Edits to a minibinder against UPF0102 protein HY575_02460

The target was the bacterial UPF0102 protein HY575_02460.

Target sequence: MSRRQEVAVAGEAAARAFLEARGLRVLASRFRALRGEIDLVAREGSTVVFVEVKTRRTATFGPPEGAVRAPKQRQIAKVAEAFLSASGLRGAPCRFDVVAVDLAAHPARVTWIRDAFPAEGLPLL

Starting binder sequence: MAEEAVRAVREVLREFGLEPEERRIENFLVLTVRLGGQVYAIFIDLKAEGEDRLFLFMFEIGDGDDPEDREFRRRIAEVRRRFAERAR

The predicted pose of the binder on its target:
């Protein structure tokens, strides 16, 4: 496993533990559909939460924002629709979050960005 | 080695009188402890190979600010430096 993959796996594991500690139930990790992938899918009450995990191991100037660029947002939305359909959850409220994990800090810094981008790319249900 | 790092972390926990909850997430052993008003999760990569390639980190799972756990944070940082960053 490459160092980049190790960092990504660590960040996803931390994000999972973070969200579970906050009462979310993780439904899937690395859900794949339509040649895309969602890092985590969780449920907060009745809401399905699709999570992009952003991880870094080294300090850099100019923090990477939790922003997800528009092509990635559109891809995530397509994969999210596939998840909802396959899981019998069509019509459930949903949102898209980002969990940023800074492994360079000690303790590591986890930032949860709720509603990081709109669900406007989802097809009508 | 992962075993040595796990023992070192457990020894710090024992010295602080902490009993961890243990679970596995992916390749990580995850040790969760409560110290004061804070909850910490310590991750140790059990599939790290070689002594110089141990991946270990800790983060605060709860939302607290608790200066009284500064020594605990320092002790875990020492373990992390000993094992997780030696190869750098």
């Amino acid at each position: 496993m490459s160092r980049r993959q190790e960092v990504a796996v660590a960040g996803e594991a931390a994000a999972r533990a973070f969200l579970e500690a906050r009462g979310l139930r993780v439904l899937a990790s690395r859900f794949r559909a339509l040649r895309g992938e969602i890092d985590l899918v969780a449920r907060e009450g009745s809401t399905v939460v699709f999570v992009e995990v952003k991880t870094r191991r080294t300090a850099t100037f100019g923090p990477p924002e939790g922003a997800v660029r528009a092509p990635k947002q559109r891809q995530i939305a397509k994969v999210a629709e596939a998840f909802l359909s396959a899981s019998g959850l069509r019509g459930a409220p949903c949102r898209f979050d980002v969990v940023a994990v800074d492994l360079a800090a000690h303790p590591a810094r986890v930032t949860w960005i709720r509603d990081a981008f709109p669900a406007e790319g989802l097809p009508l249900l | 080695m992962a075993e040595e790092a796990v023992r070192a972390v457990r020894e710090v926990l024992r010295e602080f009188g902490l009993e961890p909850e243990e679970r596995r997430i992916e390749n990580f052993l995850v040790l969760t402890v409560r110290l004061g008003g804070q909850v910490y999760a310590i991750f140790i990569d059990l599939k790290a190979e070689g002594e110089d390639r141990l991946f270990l980190f800790m983060f605060e799972i709860g939302d607290g600010d608790d200066p009284e756990d500064r020594e605990f944070r320092r002790r875990i940082a020492e373990v992390r430096r000993r094992f997780a960053e030696r190869a750098r």

All structures and outcomes here were computed rather than measured, and real binding may differ.

1. With N27→Q + D45→N + F55→R + R81→E, predicted binding improved. Binder N45 came within reach of target E6, where an amide plausibly suited the acidic neighbour better than aspartate had. Binder position 55 lost its contact with target R57, while Q27 only grazed the target and E81 stayed clear. No single edit could be credited, and all four entered the parent sequence.

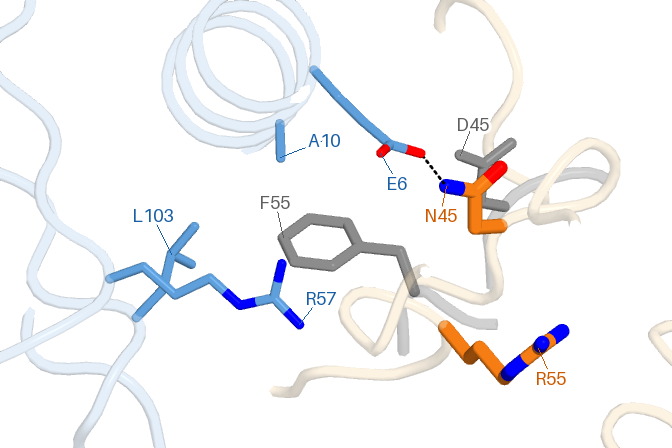
F55→R and D45→N, with old side chains in gray, new ones in orange, and target E6, A10, R57 and L103 in blue. Each close-up shows one of several predicted models, with close polar atoms joined by dashes; the text follows the consensus of the predictions, so the two can differ.

2. The variant R23→H + R53→Y + M58→N was strongly disfavored by the calculation. It could not be placed reliably on the target. In the parent sequence, R23 formed a salt bridge with target E20, and M58 lay against target H106 and P107. Losing the charge or the hydrophobic side chain may have mattered.

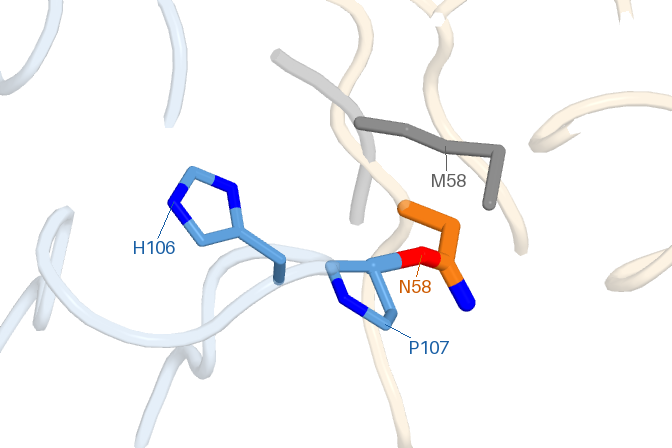
M58→N beside target H106 and P107.

3. For E51→F + D52→K + F57→Y + M58→S, predicted binding was greatly reduced, and no dependable complex emerged. Binder F57 had rested among target A10, A14 and L103, a nonpolar patch where a tyrosine hydroxyl might lack a partner. Binder position 58 had also become small and polar again, offering a second possible cause.

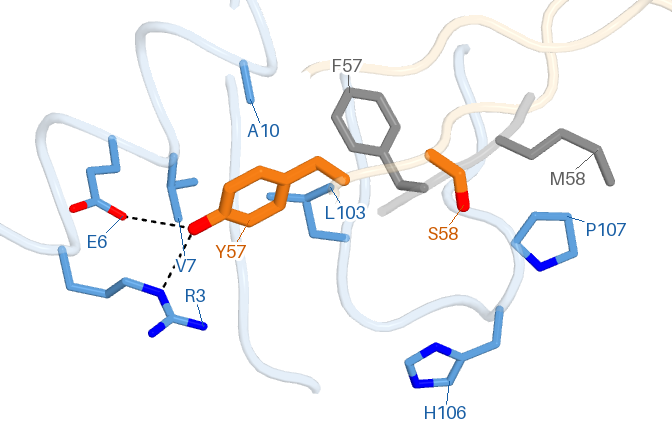
F57→Y and M58→S, with target A10, L103, H106 and P107 among the residues drawn.

4. A binder carrying R23→N + A77→L was predicted to bind more weakly. Binder N23 lost the salt bridge to target E20, and binder I25 lost contact with target R16. Leucine at binder position 77 met target H106 just as alanine had, so the missing bridge seemed the likelier explanation.

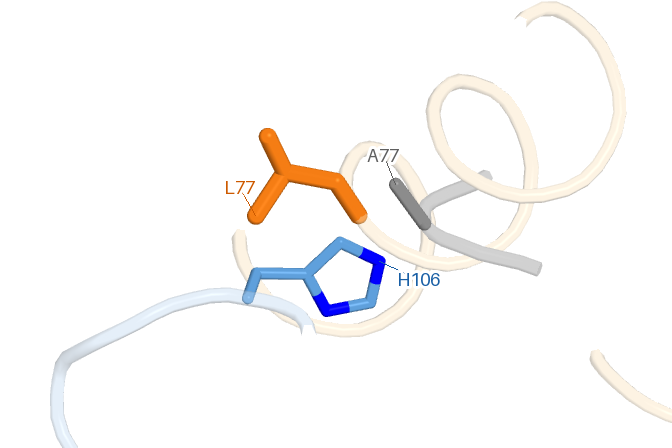
A77→L next to target H106.

5. After F43→M + I76→Q + R80→T, the modelled interface deteriorated sharply. The binder moved, and its M43 reached target A13 and A14 but no longer A17. Binder position 76 traded target H106 for P107, while the short T80 lost arginine's hydrogen bond to the backbone of target L103. Any of these changes could have contributed.

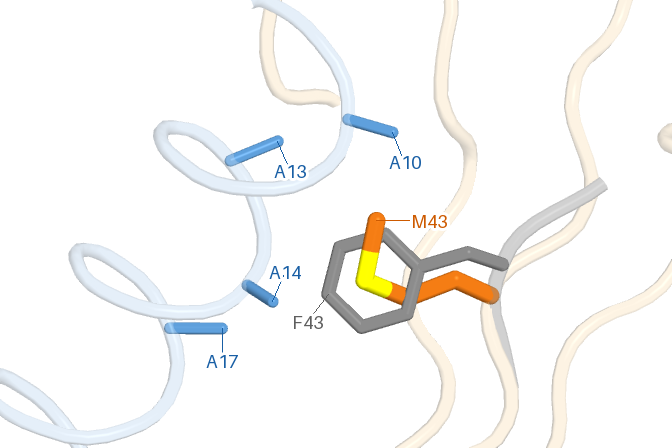
F43→M facing target A10, A13, A14 and A17.

6. The calculation strongly disfavored R23→H + L54→I + R73→A + R80→W. Binder I54 kept leucine's contacts and added a backbone hydrogen bond to target E6. Replacing the arginines, however, removed the salt bridge to target E20 and hydrogen bonds to target H106 and L103. Binder W80 leaned on target H106, which apparently did not compensate.

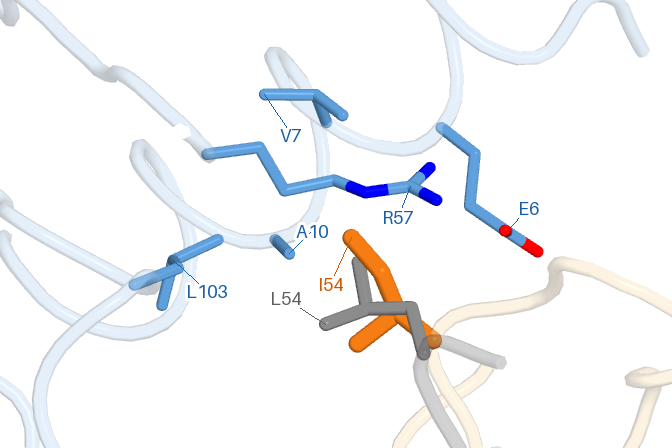
L54→I with target E6, V7, A10, R57 and L103.

7. Combining F43→I + D52→L + I61→W + I76→Y greatly reduced predicted binding. The large binder W61 spread over target A17, F18, A21 and R22, but binder I43 fell short of target A17 and Y76 left target H106. Binder F57 also parted from target A14, suggesting that extra contact at the edge could not offset poorer central packing.

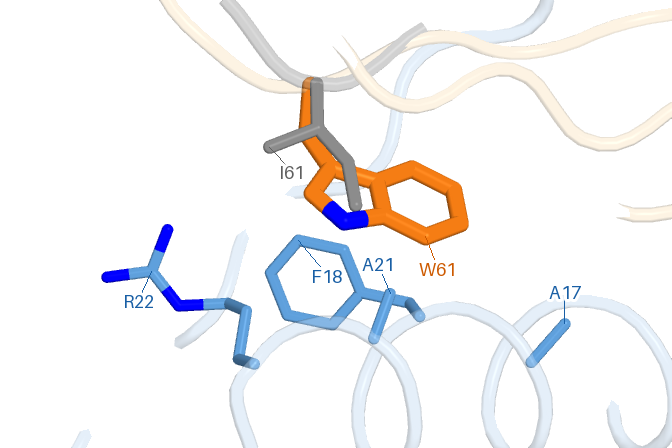
I61→W alongside target A17, F18, A21 and R22.

8. With F28→L + M58→T + E60→P + R80→M, the binder was predicted to bind far more weakly, and its placement was uncertain. Each replaced residue had touched the target: F28 at target V9, A10 and A13, and the others around target L103, H106 and P107. Proline, which lacks a backbone NH, might also have disturbed the end of the binder's fourth strand.

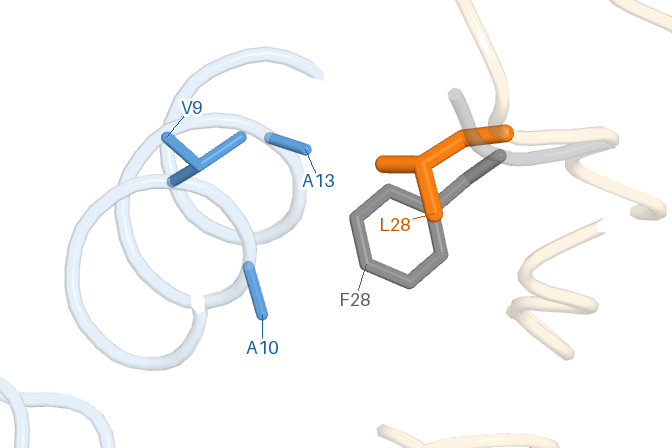
F28→L near target V9, A10 and A13, with the variant laid onto the parent's pose.

9. The edits D52→L + R73→I + I76→V left predicted binding essentially unchanged and were not kept. Binder I73 retained contact with target P107 and the hydrogen bond to target H106, which used the binder's backbone and so did not require arginine. Binder V76 still reached target H106. Removing binder D52's negative charge near target E6 brought no evident net benefit.

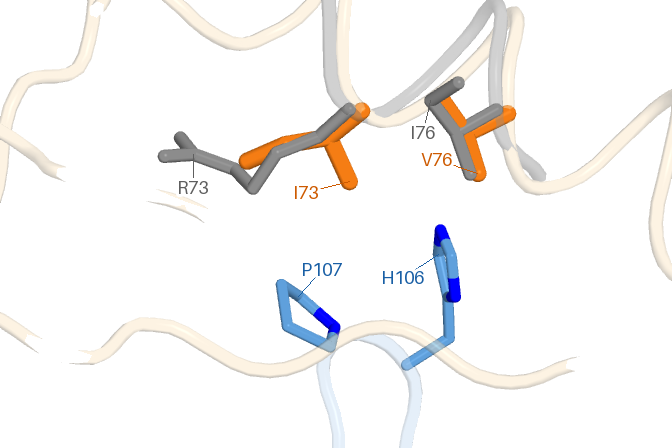
R73→I and I76→V beside target H106 and P107.

10. The pair R53→Q + I61→P was favored by the calculation and joined the parent sequence. Neither new residue held a lasting contact, although binder I61 had touched target F18 and R22. Instead the binder repositioned, and its R55 settled against target L103 and hydrogen-bonded to that residue's backbone. The benefit was probably indirect, perhaps arising from a reshaped loop.

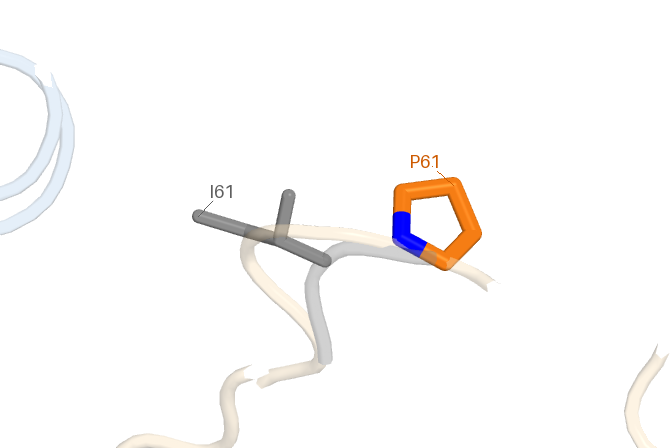
I61→P, with the previous binder laid onto the new pose and no target residue near enough to draw.

11. After F43→L + M58→L + F59→E, the modelled interface improved, and this variant became the parent sequence. The binder shifted again, its position 43 moving from target A13, A14 and A17 to A10. Binder L58 made backbone hydrogen bonds with target V110 as well as A108, extending the pairing between strands. Binder E59 gave up some of phenylalanine's hydrophobic contacts but stayed against target F18 and formed a salt bridge with target R22. The pairing and the bridge were both plausible contributors, though neither was tested alone.

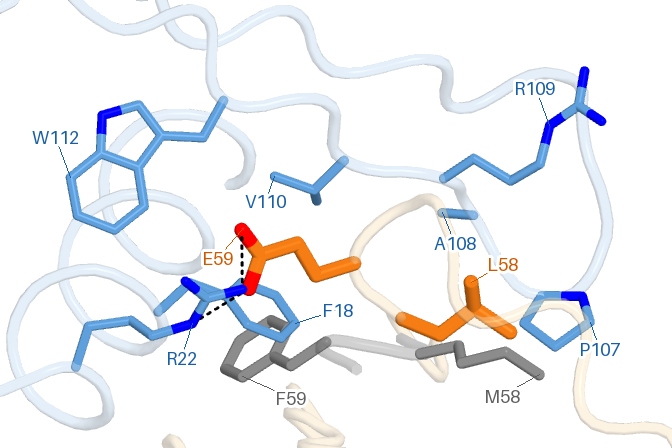
F59→E and M58→L with target F18, R22, P107, A108, R109, V110 and W112.

12. For Q27→N + E49→R + E59→W + E60→D, predicted binding was reduced. In a shifted complex, binder W59 covered target A17, F18 and A21 but could not form a salt bridge with target R22. Binder N27 and D60, each one carbon shorter than before, lost the hydrogen bond to target E6 and the salt bridge to target R109, respectively. Binder R49 stayed off the interface.

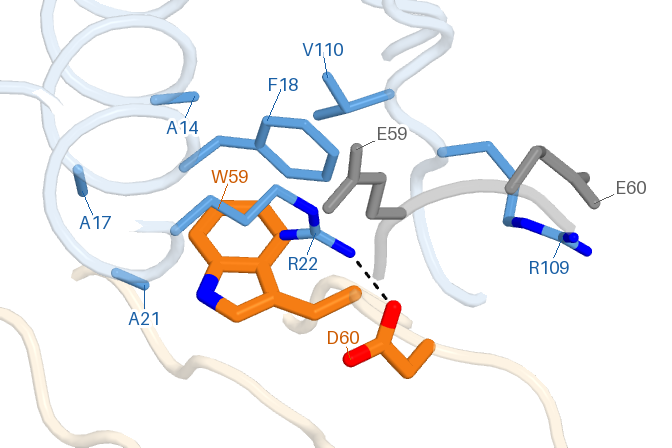
E59→W and E60→D near target A17, F18, A21, R22 and R109.

13. The variant F28→E + A41→I + E59→F + R73→Y was predicted to bind much more weakly, with no trustworthy arrangement of the two chains. Binder F28 had lain over target E6, V9 and A10, so glutamate would have put a charge beside an acid and a nonpolar surface. Restoring binder F59, workable in earlier parents, also removed the acidic partner of target R22.

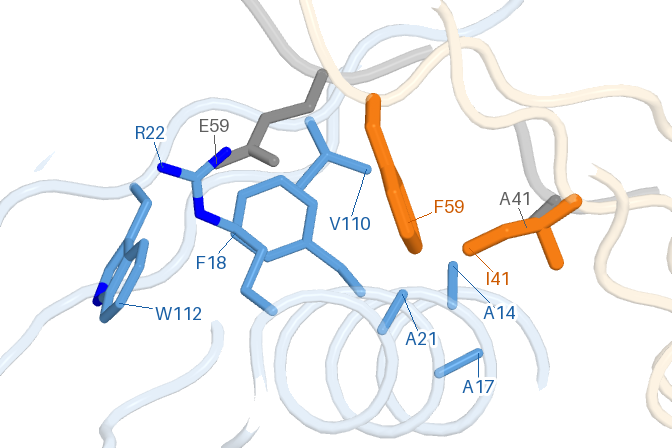
E59→F and A41→I, with target A14, A17, F18, A21 and R22 among those shown.

14. With M1→S + G62→A + E68→R, predicted binding stayed about the same, and the parent sequence was retained. None of these binder positions engaged the target before or after, which fitted the outcome. Binder F28 lost its contact with target E6 at no apparent cost.

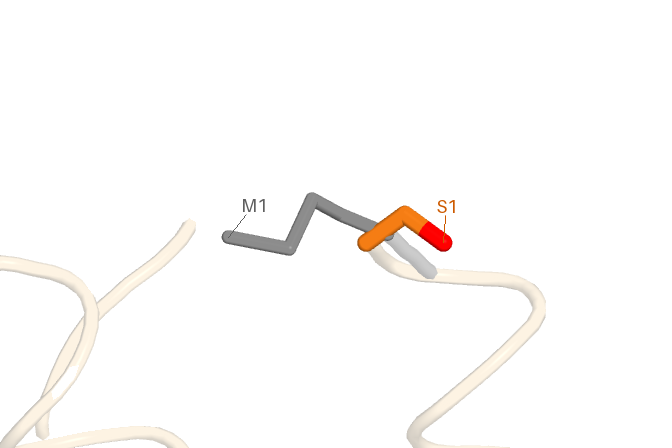
M1→S on the binder, with no target residue close enough to appear.

15. Under Q27→N + E59→W, the modelled interface deteriorated severely. The binder moved, again losing the hydrogen bond to target E6 and the salt bridge to target R22, while its W59 rested on target A17 and F18. These two edits from variant 12 were therefore harmful without the other two, suggesting that added aromatic bulk was a poor substitute for the polar links.

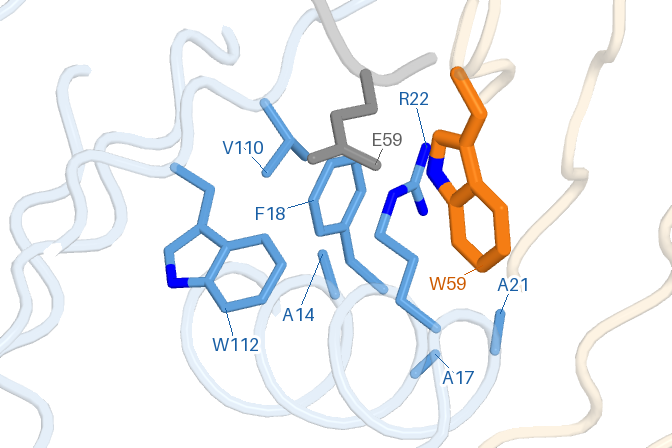
E59→W with target A14, A17, F18, A21, R22, V110 and W112.

16. The calculation was roughly indifferent to R23→E + Q27→R + N45→D + L58→M, which was not carried forward. Reversing the charge at binder position 23 switched its salt bridge from target E20 to target R16. Binder R27 paired with target E6, perhaps offsetting the hydrogen bond lost at binder position 45. Binder M58 reproduced leucine's side-chain contacts and strand pairing.

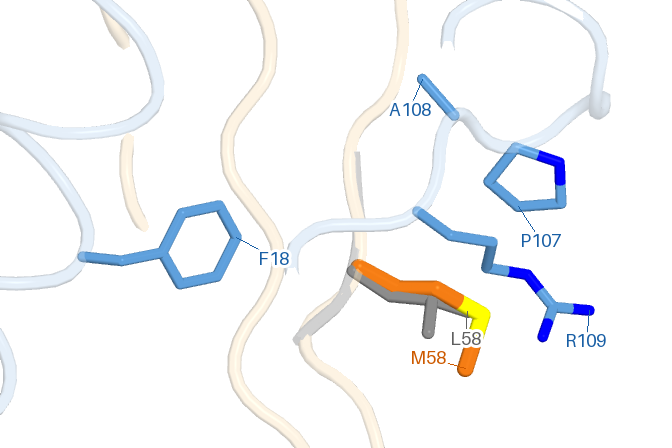
L58→M beside target F18, P107, A108 and R109.

17. Introducing A41→I + I42→A reduced predicted binding. Binder I41 touched target A17 in addition to F18, whereas position 42 made no regular contact in either form. The contacts did not explain the decline; crowding at binder position 41 or weaker packing within the binder were both possible.

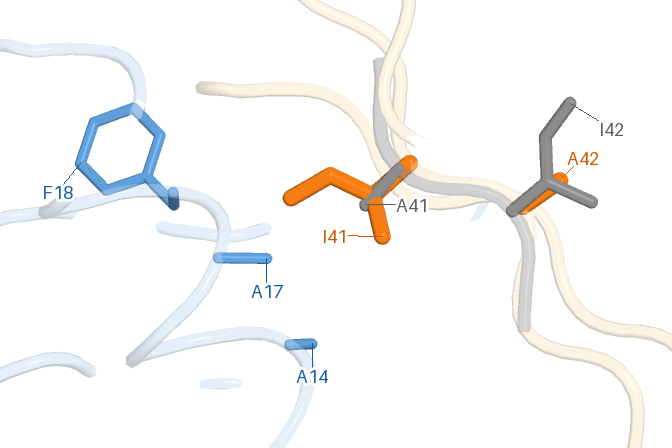
A41→I and I42→A with target A14, A17 and F18.

18. The combination I25→V + Y40→F + L43→V + R55→L was heavily disfavored by the calculation. Binder V25 only skimmed target A13, where isoleucine had made firm contact, and binder L55 lost both the packing and the hydrogen bond at target L103. Binder F40 and V43 kept their predecessors' contacts, making positions 25 and 55 the likelier causes.

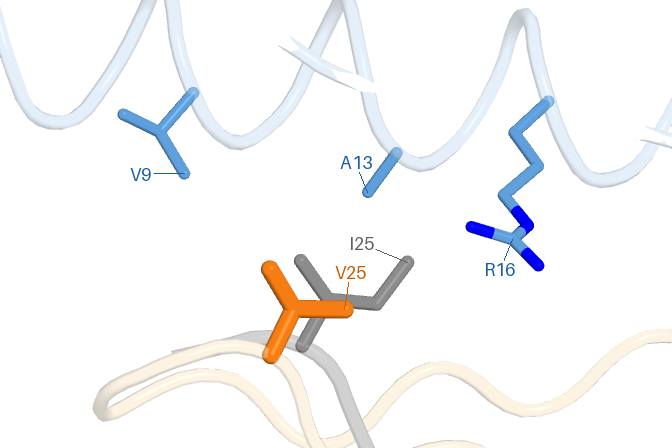
I25→V near target V9, A13 and R16.

19. With E21→R + A41→I + R73→E, the binder was predicted to bind more weakly. Binder R21 gained a salt bridge to target E20, and binder E73 stayed against target P107. Binder I41 again reached target A17, but binder V39 lost target F18, and binder Q27 and F28 lost target E6. As in variant 17, bulk at position 41 may have kept the sheet from seating closely.

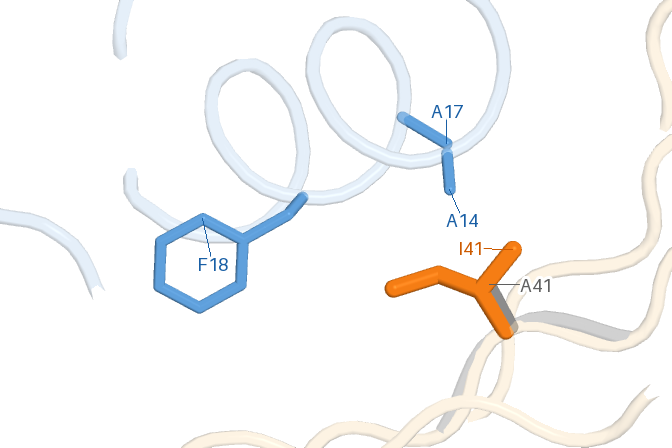
A41→I facing target A14, A17 and F18.

The best design was variant 11, which accumulated the edits of variants 1, 10 and 11 and was predicted to bind far more tightly than the start, with a confidently modelled interface.

Final binder sequence: MAEEAVRAVREVLREFGLEPEERRIEQFLVLTVRLGGQVYAILINLKAEGEDQLRLFLEEPGDGDDPEDREFRRRIAEVRERFAERAR

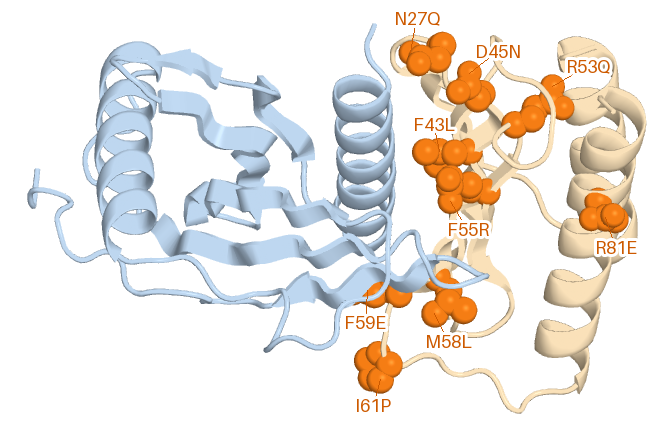
The final complex, with the target pale blue, the binder pale orange, and side chains that differ from the start as orange spheres.

The predictions favored a binder whose fourth strand paired with the target's, through backbone hydrogen bonds from binder L56, L58 and E60 to target A108 and V110. Position 58 accepted leucine or methionine, and the aromatic binder F57 filled a nonpolar patch that included target A14, F18, V101 and L103. Hydrophobic binder I25, F28, V39 and L43, together with a small A41, covered the target's alanine-rich helix.

Around that core, the favored design had polar partners: binder E59 and E60 for target R22 and R109, binder Q27 and N45 for target E6, and binder R55 and R80 for the target's L103 backbone and H106. Binder position 23 found a partner with either charge.

The calculation disfavored variants with small polar residues at binder position 58, isoleucine at 41, tryptophan at 59, histidine or asparagine at 23, or replacements of F28, F57 or R80. Each of these came with other edits, so the individual cautions remained inferences.